A phenylalanine just ahead of a proline-rich loop was the landmark of this largely hydrophobic site. The target was an MD-2-related lipid-recognition domain-containing protein from the Culex pipiens complex, and the binder was a three-helix miniprotein of 63 residues. Every structure and binding effect described here was computed, not measured.

Target sequence: MQSFAAAFLAFVSVLGSLPARSSSEPVKLQLERFEQVGGEGIADCSKLRVRKYNRTVFALDGTLHMLKDLDSSYEVTVRVAYSTMGNNQFNEYPMKLPQKSICRLLVEEYVDYQFIWGESTTLPKVAKGTKEFCPFPKGEYLFRDMVPDASFIPPVVPAGLWRMSIVVLNPGDVVVLQLRIFYRVVKGKGM

Starting binder: MTEQERKFLEALQSPKFLESDPRELDRLGKAWIAAKLAGDKAEMARLVADMNAYIDELIERAQ

Predicted starting complex, target first:
């Protein structure tokens, strides 16, 4: 996983570190939108959306429908981009999750980050130390107002509008699906 | 935003930054997350200092 932008970075927490000053919060994360690009025969995210959870918090809610099993012939990379102007113009951050099969991703990366969405989804659960979890199963996965835990975002990550792209490639090394999560990193120095 | 954050964001657009090997910053970030999961606040603080130092190096290279 990309640690700075973390592949599943969009998460909730209050109060990162316990600094000597009580007036600043280290990092907050505000989901803005979610989109699917391509992949109509692979995933259906039409019932998955970002919605207002309360006055200040947005959540990912609805259903992710995986229309087919994704076995080891499918590969994944994660890319992160930053919007300098706070608009729809994004520049890619050079750090990314190196491309690997989805089945390697599940036991090497996903296993360590699945706590981030925890009980807010029915996404697969992979036990630490699992040697093989394959395929990523088709099915409907529920998201119940999932608010990501921002406490795992290192405080060095710049404030502003970020885009995380989960990119799925077929055996021919062709991009067949992108899931894009747009989120704003907010730092508490200014309130 | 801080001056370092502004310079880092500017550096992200530089071809020189894109030629650098960002794996050290990735390694530090993963270590920070592991330290957080373990509740090791002293290690978290050391890793933040290391990440900031490496970011300063990347900014200088992007000049």
């Amino acid at each position: 996983m990309q640690s700075f932008a973390a592949a599943f970075l969009a998460f909730v927490s209050v109060l990162g570190s316990l600094p000597a000053r009580s007036s600043s919060e280290p990092v907050k994360l505000q989901l803005e939108r979610f989109e699917q690009v391509g992949g109509e025969g692979i995933a259906d995210c039409s019932k998955l959306r970002v919605r207002k959870y309360n006055r200040t918090v947005f959540a990912l809610d609805g259903t992710l429908h995986m229309l087919k099993d994704l076995d080891s012939s499918y590969e994944v990379t994660v890319r992160v981009a930053y919007s300098t102007m706070g608009n729809n113009q994004f520049n890619e951050y050079p750090m990314k999750l190196p491309q690997k099969s989805i089945c390697r991703l599940l036991v090497e990366e996903y296993v360590d980050y699945q706590f981030i969405w925890g009980e807010s989804t029915t996404l697969p659960k992979v036990a630490k130390g699992t040697k093989e979890f394959c395929p990523f199963p088709k099915g409907e996965y529920l998201f119940r107002d999932m608010v990501p835990d921002a406490s795992f975002i290192p405080p060095v990550v710049p404030a502003g509008l970020w885009r995380m792209s989960i990119v799925v490639l077929n055996p021919g090394d062709v991009v067949v699906l992108q899931l894009r999560i747009f989120y704003r990193v907010v730092k508490g120095k200014g309130m | 935003m801080t001056e370092q954050e502004r310079k880092f964001l500017e550096a992200l657009q530089s071809p020189k930054f894109l030629e650098s090997d960002p794996r050290e910053l990735d390694r530090l970030g993963k270590a920070w997350i592991a330290a957080k999961l373990a509740g090791d606040k002293a290690e978290m603080a050391r890793l933040v200092a290391d990440m900031n130092a490496y970011i300063d190096e990347l900014i200088e290279r992007a000049q």

Each round mutated the reference, meaning the best design so far, which was initially the starting binder.

## Round 1

The binder received serine in place of Phe8, which had rested on target Pro158, and isoleucine in place of Leu25, which had touched target Phe4 and Met95. The variant ranked worse and was dropped. It had no reliable placement on the target, so the lost aromatic ring was only a possible cause.

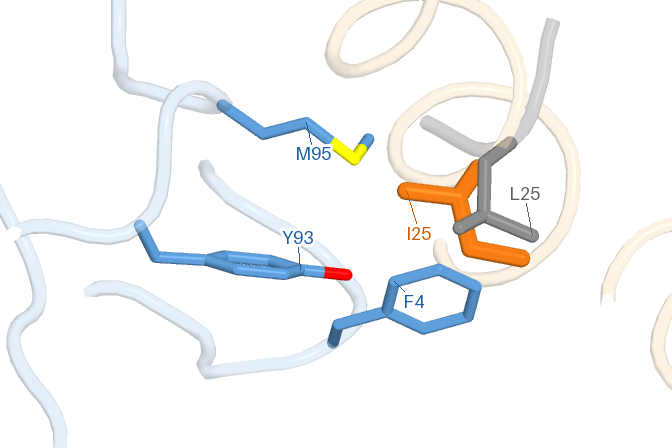
Isoleucine (orange) in place of binder Leu25 (gray), overlaid on the reference pose beside target Phe4, Tyr93 and Met95 (blue). In every panel, a dashed line is a polar contact in that particular model; some don't hold up in repeat predictions, and the text doesn't count them.

## Round 2

Isoleucine went in place of Glu5, phenylalanine in place of Leu25 and arginine in place of Lys30. Glu5 had touched target Pro158 and formed a salt bridge with Lys187, Leu25 had met target Phe4 and Met95, and Lys30 had paired with target Glu109. Predicted binding weakened, and the reference stayed. The pose was too uncertain to show why.

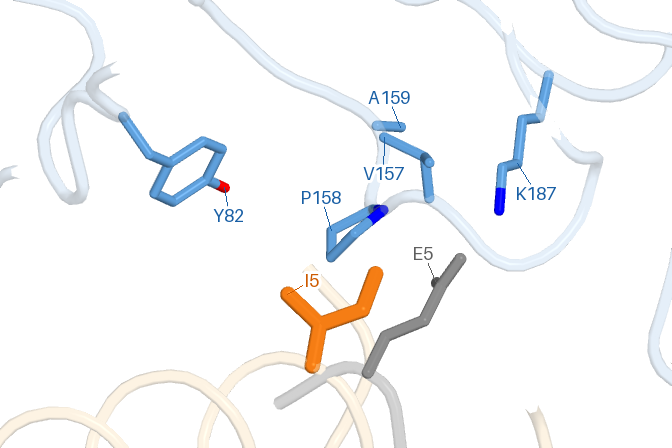
Isoleucine in place of binder Glu5, with target Pro158 and Lys187.

## Round 3

This round put tyrosine in place of Leu9, which had packed against target Tyr82 and Pro158, and phenylalanine in place of Asn52, which had grazed target Val156. The variant ranked about the same and was not kept. In a shifted pose, Tyr9 added target Thr84, Trp162 and a hydrogen bond to the Ala159 backbone, while Phe52 reached target Ser17, Ala20, Arg21 and Val156. The extra contacts brought no clear benefit.

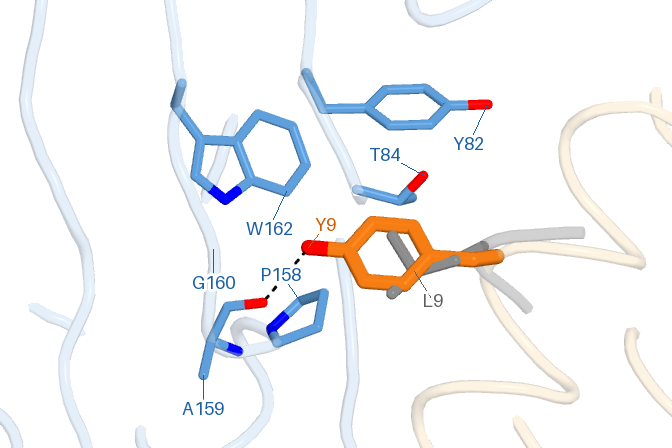
Tyrosine in place of binder Leu9, with target Tyr82, Pro158, Ala159 and Trp162.

## Round 4

The mutations were phenylalanine in place of Met1, leucine in place of Asp26 and isoleucine in place of Lys30. Binder Met1 had brushed target Tyr82 and Ala159, Asp26 had skimmed the target's N-terminus, and Lys30 had bridged to target Glu109. The design ranked far worse and was discarded. No dependable pose emerged, though trading two charges for hydrophobic groups may have contributed.

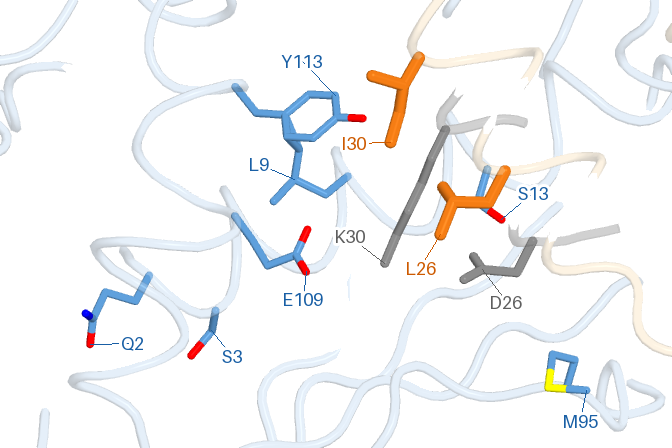
Leucine and isoleucine in place of binder Asp26 and Lys30, with target Gln2, Ser3 and Glu109.

## Round 5

Tyrosine was tried in place of Trp32, which had covered the target from Phe152 to Pro155, along with leucine in place of Ile55, which had touched target Val156. The pair was predicted to bind more weakly, leaving the reference unchanged. Both mutations were conservative, and the uncertain pose offered no explanation.

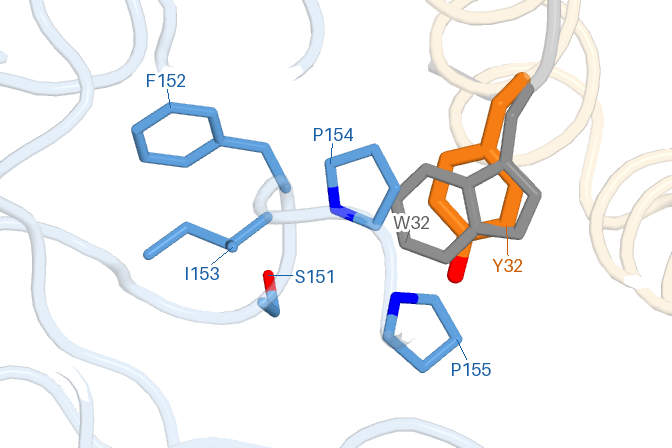
Tyrosine in place of binder Trp32, overlaid on the reference pose beside target Phe152, Pro154 and Pro155.

## Round 6

Asparagine went in place of Glu5, a partner of target Pro158 and Lys187, and lysine in place of Leu25, a neighbor of target Phe4 and Met95. The ranking hardly moved, and neither was retained. As the binder shifted, Asn5 kept target Pro158 but lost the salt bridge, and Lys25 made no lasting contact. The bridge seemed dispensable, although new packing, such as binder Phe8 on target Val157, may have compensated.

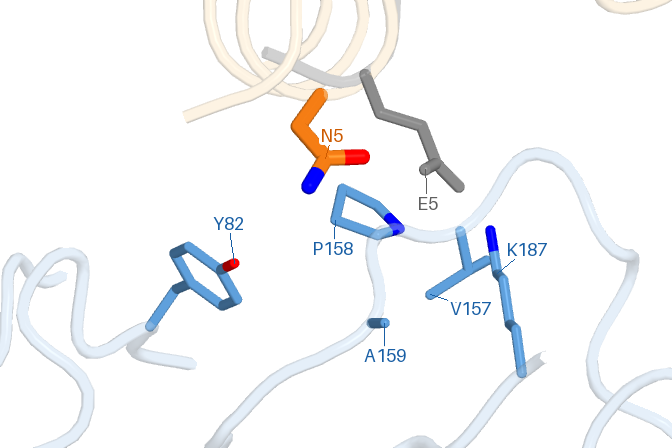
Asparagine in place of binder Glu5, with target Pro158 and Lys187.

## Round 7

The binder received tyrosine in place of both Lys30, which had paired with target Glu109, and Trp32, which had spanned target Phe152 to Pro155. It ranked better and became the reference. Tyr30 packed against target Tyr113, and Tyr32 held target Phe152, Pro154 and Pro155. Binder Leu9, Asp26 and Ile33 gained contact with target Tyr93, Phe4 and Phe152, respectively. This broader packing plausibly helped, but neither mutation was tested alone.

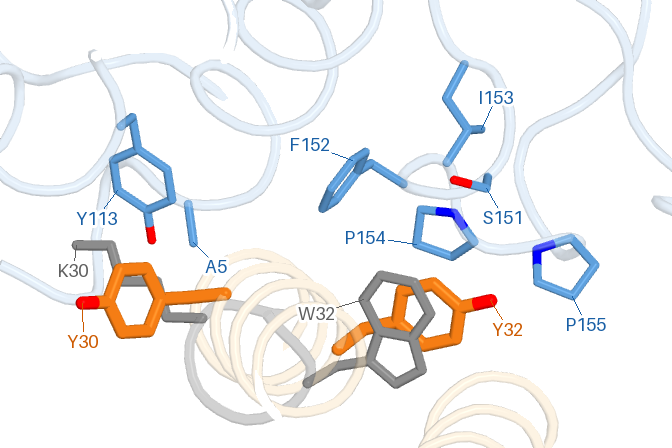
Tyrosines in place of binder Lys30 and Trp32, with target Tyr113, Phe152, Pro154 and Pro155.

## Round 8

Phenylalanine was put in place of Glu5, which had engaged target Pro158 and Lys187, and methionine in place of Tyr30, which had leaned on target Tyr113. Predicted binding was far weaker, so both were dropped. The binder could not be placed reliably. Alongside rounds 2 and 6, this hinted that position 5 preferred a polar side chain.

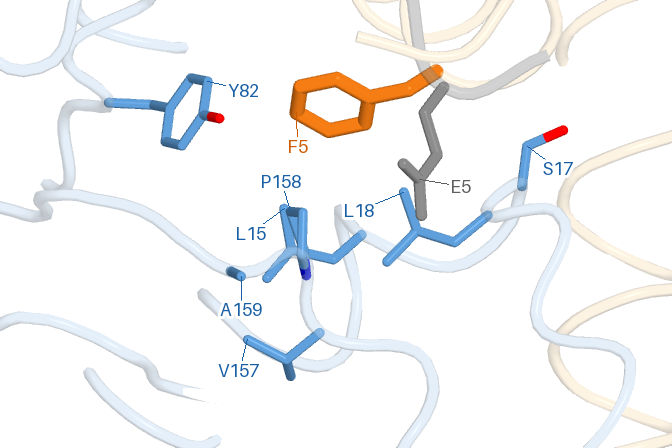
Phenylalanine in place of binder Glu5, with target Leu18, Pro158 and Ala159.

## Round 9

This variant had tryptophan in place of Met1, which had grazed target Tyr82 and Ala159, and isoleucine in place of Tyr32, which had lain against target Phe152, Pro154 and Pro155. It ranked far worse and was set aside. In a shifted pose, Trp1 touched target Thr84 and hydrogen-bonded to Tyr82, but Ile32 kept only target Phe152. A short, branched side chain probably could not cover the prolines as a flat ring had.

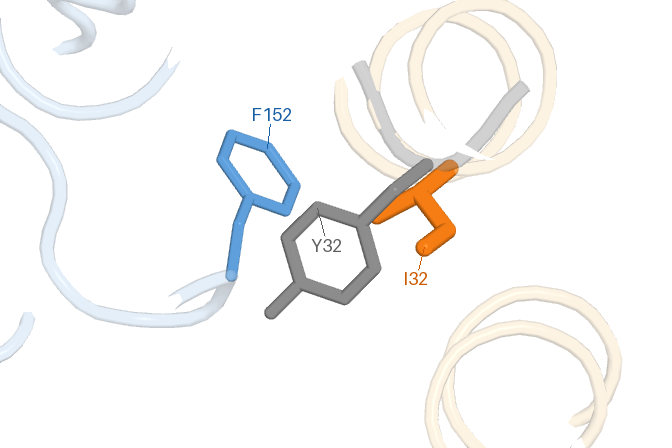
Isoleucine in place of binder Tyr32 beside target Phe152, with the old binder overlaid on the new pose.

## Round 10

Isoleucine went in place of binder Leu9, which had touched target Tyr82, Tyr93 and Pro158, and leucine in place of Asp26, which had lain along target Ser3 to Ala5 and hydrogen-bonded to the Ala6 backbone. Binding was predicted to be much weaker, and the reference stood. The pose moved, Ile9 exchanged target Tyr93 for Trp162, and Leu26 found no stable partner. A leucine side chain's inability to hydrogen-bond may have mattered.

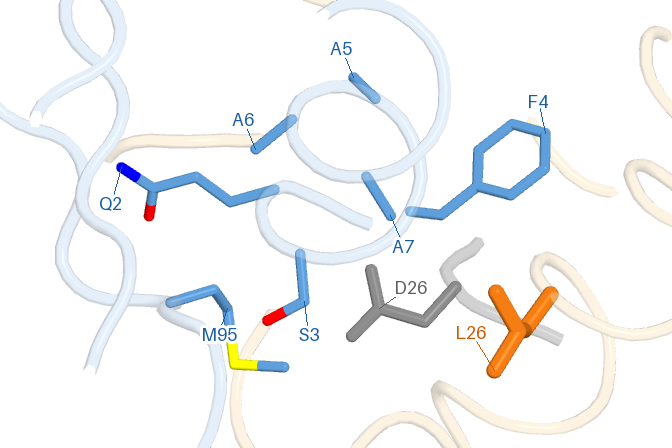
Leucine in place of binder Asp26, with target Ser3, Phe4, Ala5 and Ala6.

## Round 11

The binder took phenylalanine in place of Ile33, which had nestled among target Leu9, Tyr113 and Phe152, and aspartate in place of Asn52, which had brushed target Val156. The result ranked worse and was not kept. Phe33 retained its neighbors and added target Val12, while Asp52 remained marginal, so the contacts did not explain the decline. Crowding, or a charge near hydrophobic surface, was possible.

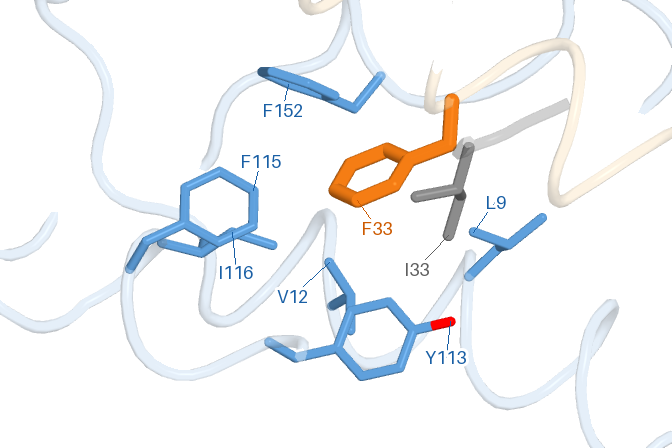
Phenylalanine in place of binder Ile33, with target Leu9, Val12, Tyr113 and Phe152.

## Round 12

Tyrosine went in place of Phe8, leucine in place of Pro22 and lysine in place of Tyr30. Phe8 had touched target Pro158, Pro22 had lacked a consistent partner, and Tyr30 had met target Tyr113. Predicted to bind more tightly, this design became the reference.

In a shifted pose, Tyr8 kept target Pro158, spread over Leu15 to Ser17 and hydrogen-bonded to the Leu15 backbone. Leu22 packed against target Pro94 and Met95, whereas Lys30 only skimmed target Glu109 and Tyr113. The new loop contacts plausibly outweighed the lost ring, though the mutations' shares were not separated.

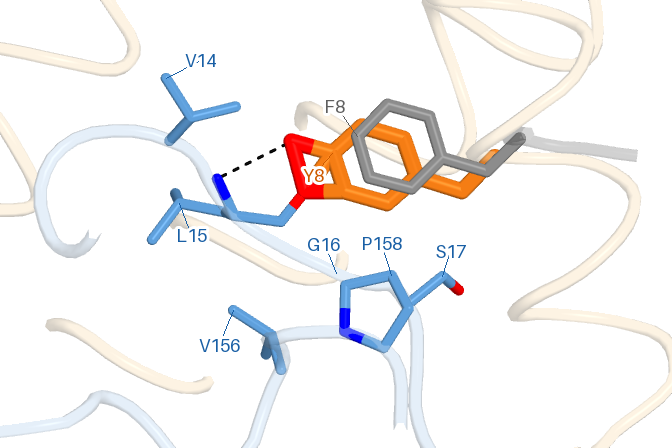
Tyrosine in place of binder Phe8, with target Leu15, Gly16, Ser17 and Pro158.

## Round 13

Leucine was tried in place of Tyr8, which had contacted target Leu15 to Ser17 and Pro158, with alanine in place of Leu22, which had covered target Pro94 and Met95. The variant ranked far worse and was discarded. Leu8 kept only target Pro158, Ala22 made no persistent contact, and binder Leu12 lost target Pro94. The smaller side chains probably left both patches underpacked.

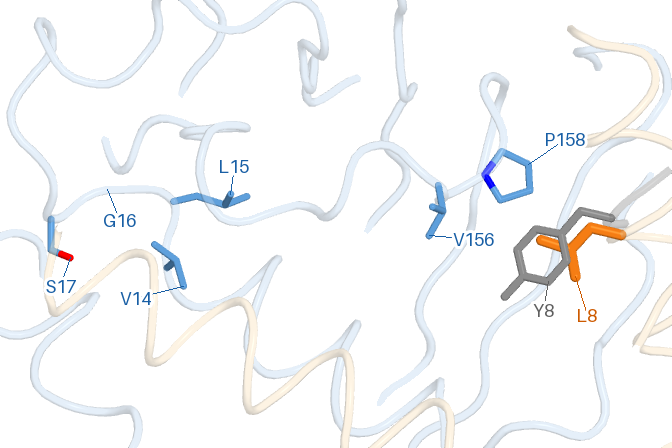
Leucine in place of binder Tyr8, with target Leu15, Gly16, Ser17 and Pro158.

## Round 14

The mutations were tryptophan in place of Tyr32, which had rested on target Pro154 and Pro155, and arginine in place of Glu57, which had no regular target partner. Predicted binding was essentially unchanged, and the reference remained. Trp32 added target Phe152 and Ile153, Arg57 stayed uninvolved, and binder Tyr8 lost target Ser17. Either ring appeared adequate against the prolines.

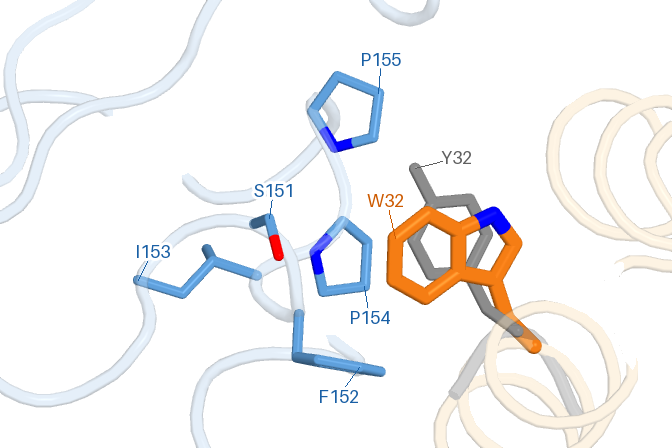
Tryptophan in place of binder Tyr32, with target Phe152, Ile153, Pro154 and Pro155.

## Round 15

Phenylalanine went in place of both Tyr8, which had engaged target Leu15 to Ser17 and Pro158, and Val48, which had touched target Pro155. The design ranked about level and was not adopted. Phe8 retained only target Pro158, while Phe48 added target Val156. Either the tyrosine's hydrogen bond mattered little, or the added packing offset its loss.

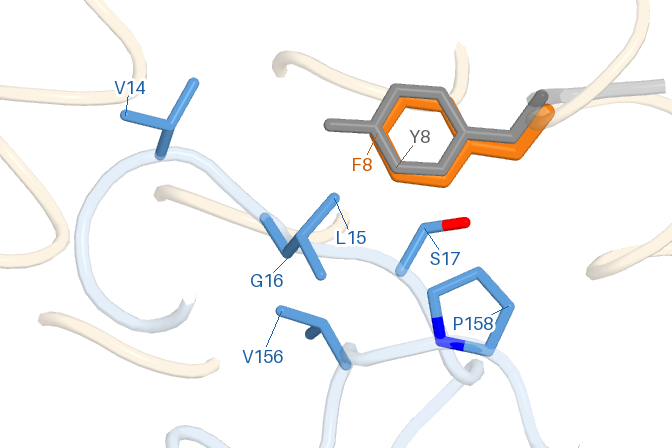
Phenylalanine in place of binder Tyr8, with target Leu15, Val156 and Pro158.

## The final design

The best design came from round 12 and ranked far better than the start, with a confidently predicted interface. It carried tyrosine in place of Phe8, leucine in place of Pro22 and tyrosine in place of Trp32, while position 30 had returned to lysine.

Final binder: MTEQERKYLEALQSPKFLESDLRELDRLGKAYIAAKLAGDKAEMARLVADMNAYIDELIERAQ

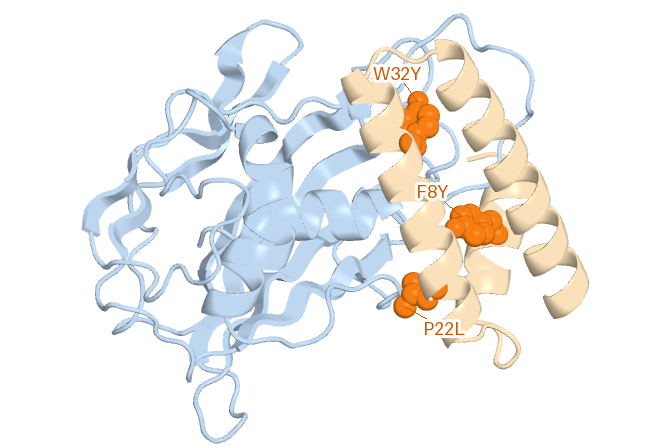
The final complex, with the target pale blue, the binder pale orange and side chains that differ from the start as orange spheres.

## What the target wanted

Mutations always came in groups, so these preferences were inferred. The predictions favored aromatic rings against the target's prolines, which offer flat, nonpolar faces: tyrosine or phenylalanine at binder position 8 for target Pro158, and tyrosine or tryptophan at 32 for target Pro154 and Pro155. They also favored leucine at 22, large enough to reach target Pro94 and Met95.

Binder Leu9 and Ile33 supplied aliphatic packing against target aromatics, including Tyr82 and Phe152, respectively. Binder Val48, Met51 and Ile55 lined the proline-rich loop. Polar side chains were favored at position 5, as glutamate or asparagine, and at 26, where aspartate ended up hydrogen-bonded to target Ser13.

The predictions disfavored designs with nonaromatic residues at 8 or 32, alanine at 22, or hydrophobic residues at 5 or 26. Extra bulk at 9, 33, 48 or 52 added contacts without improving the ranking.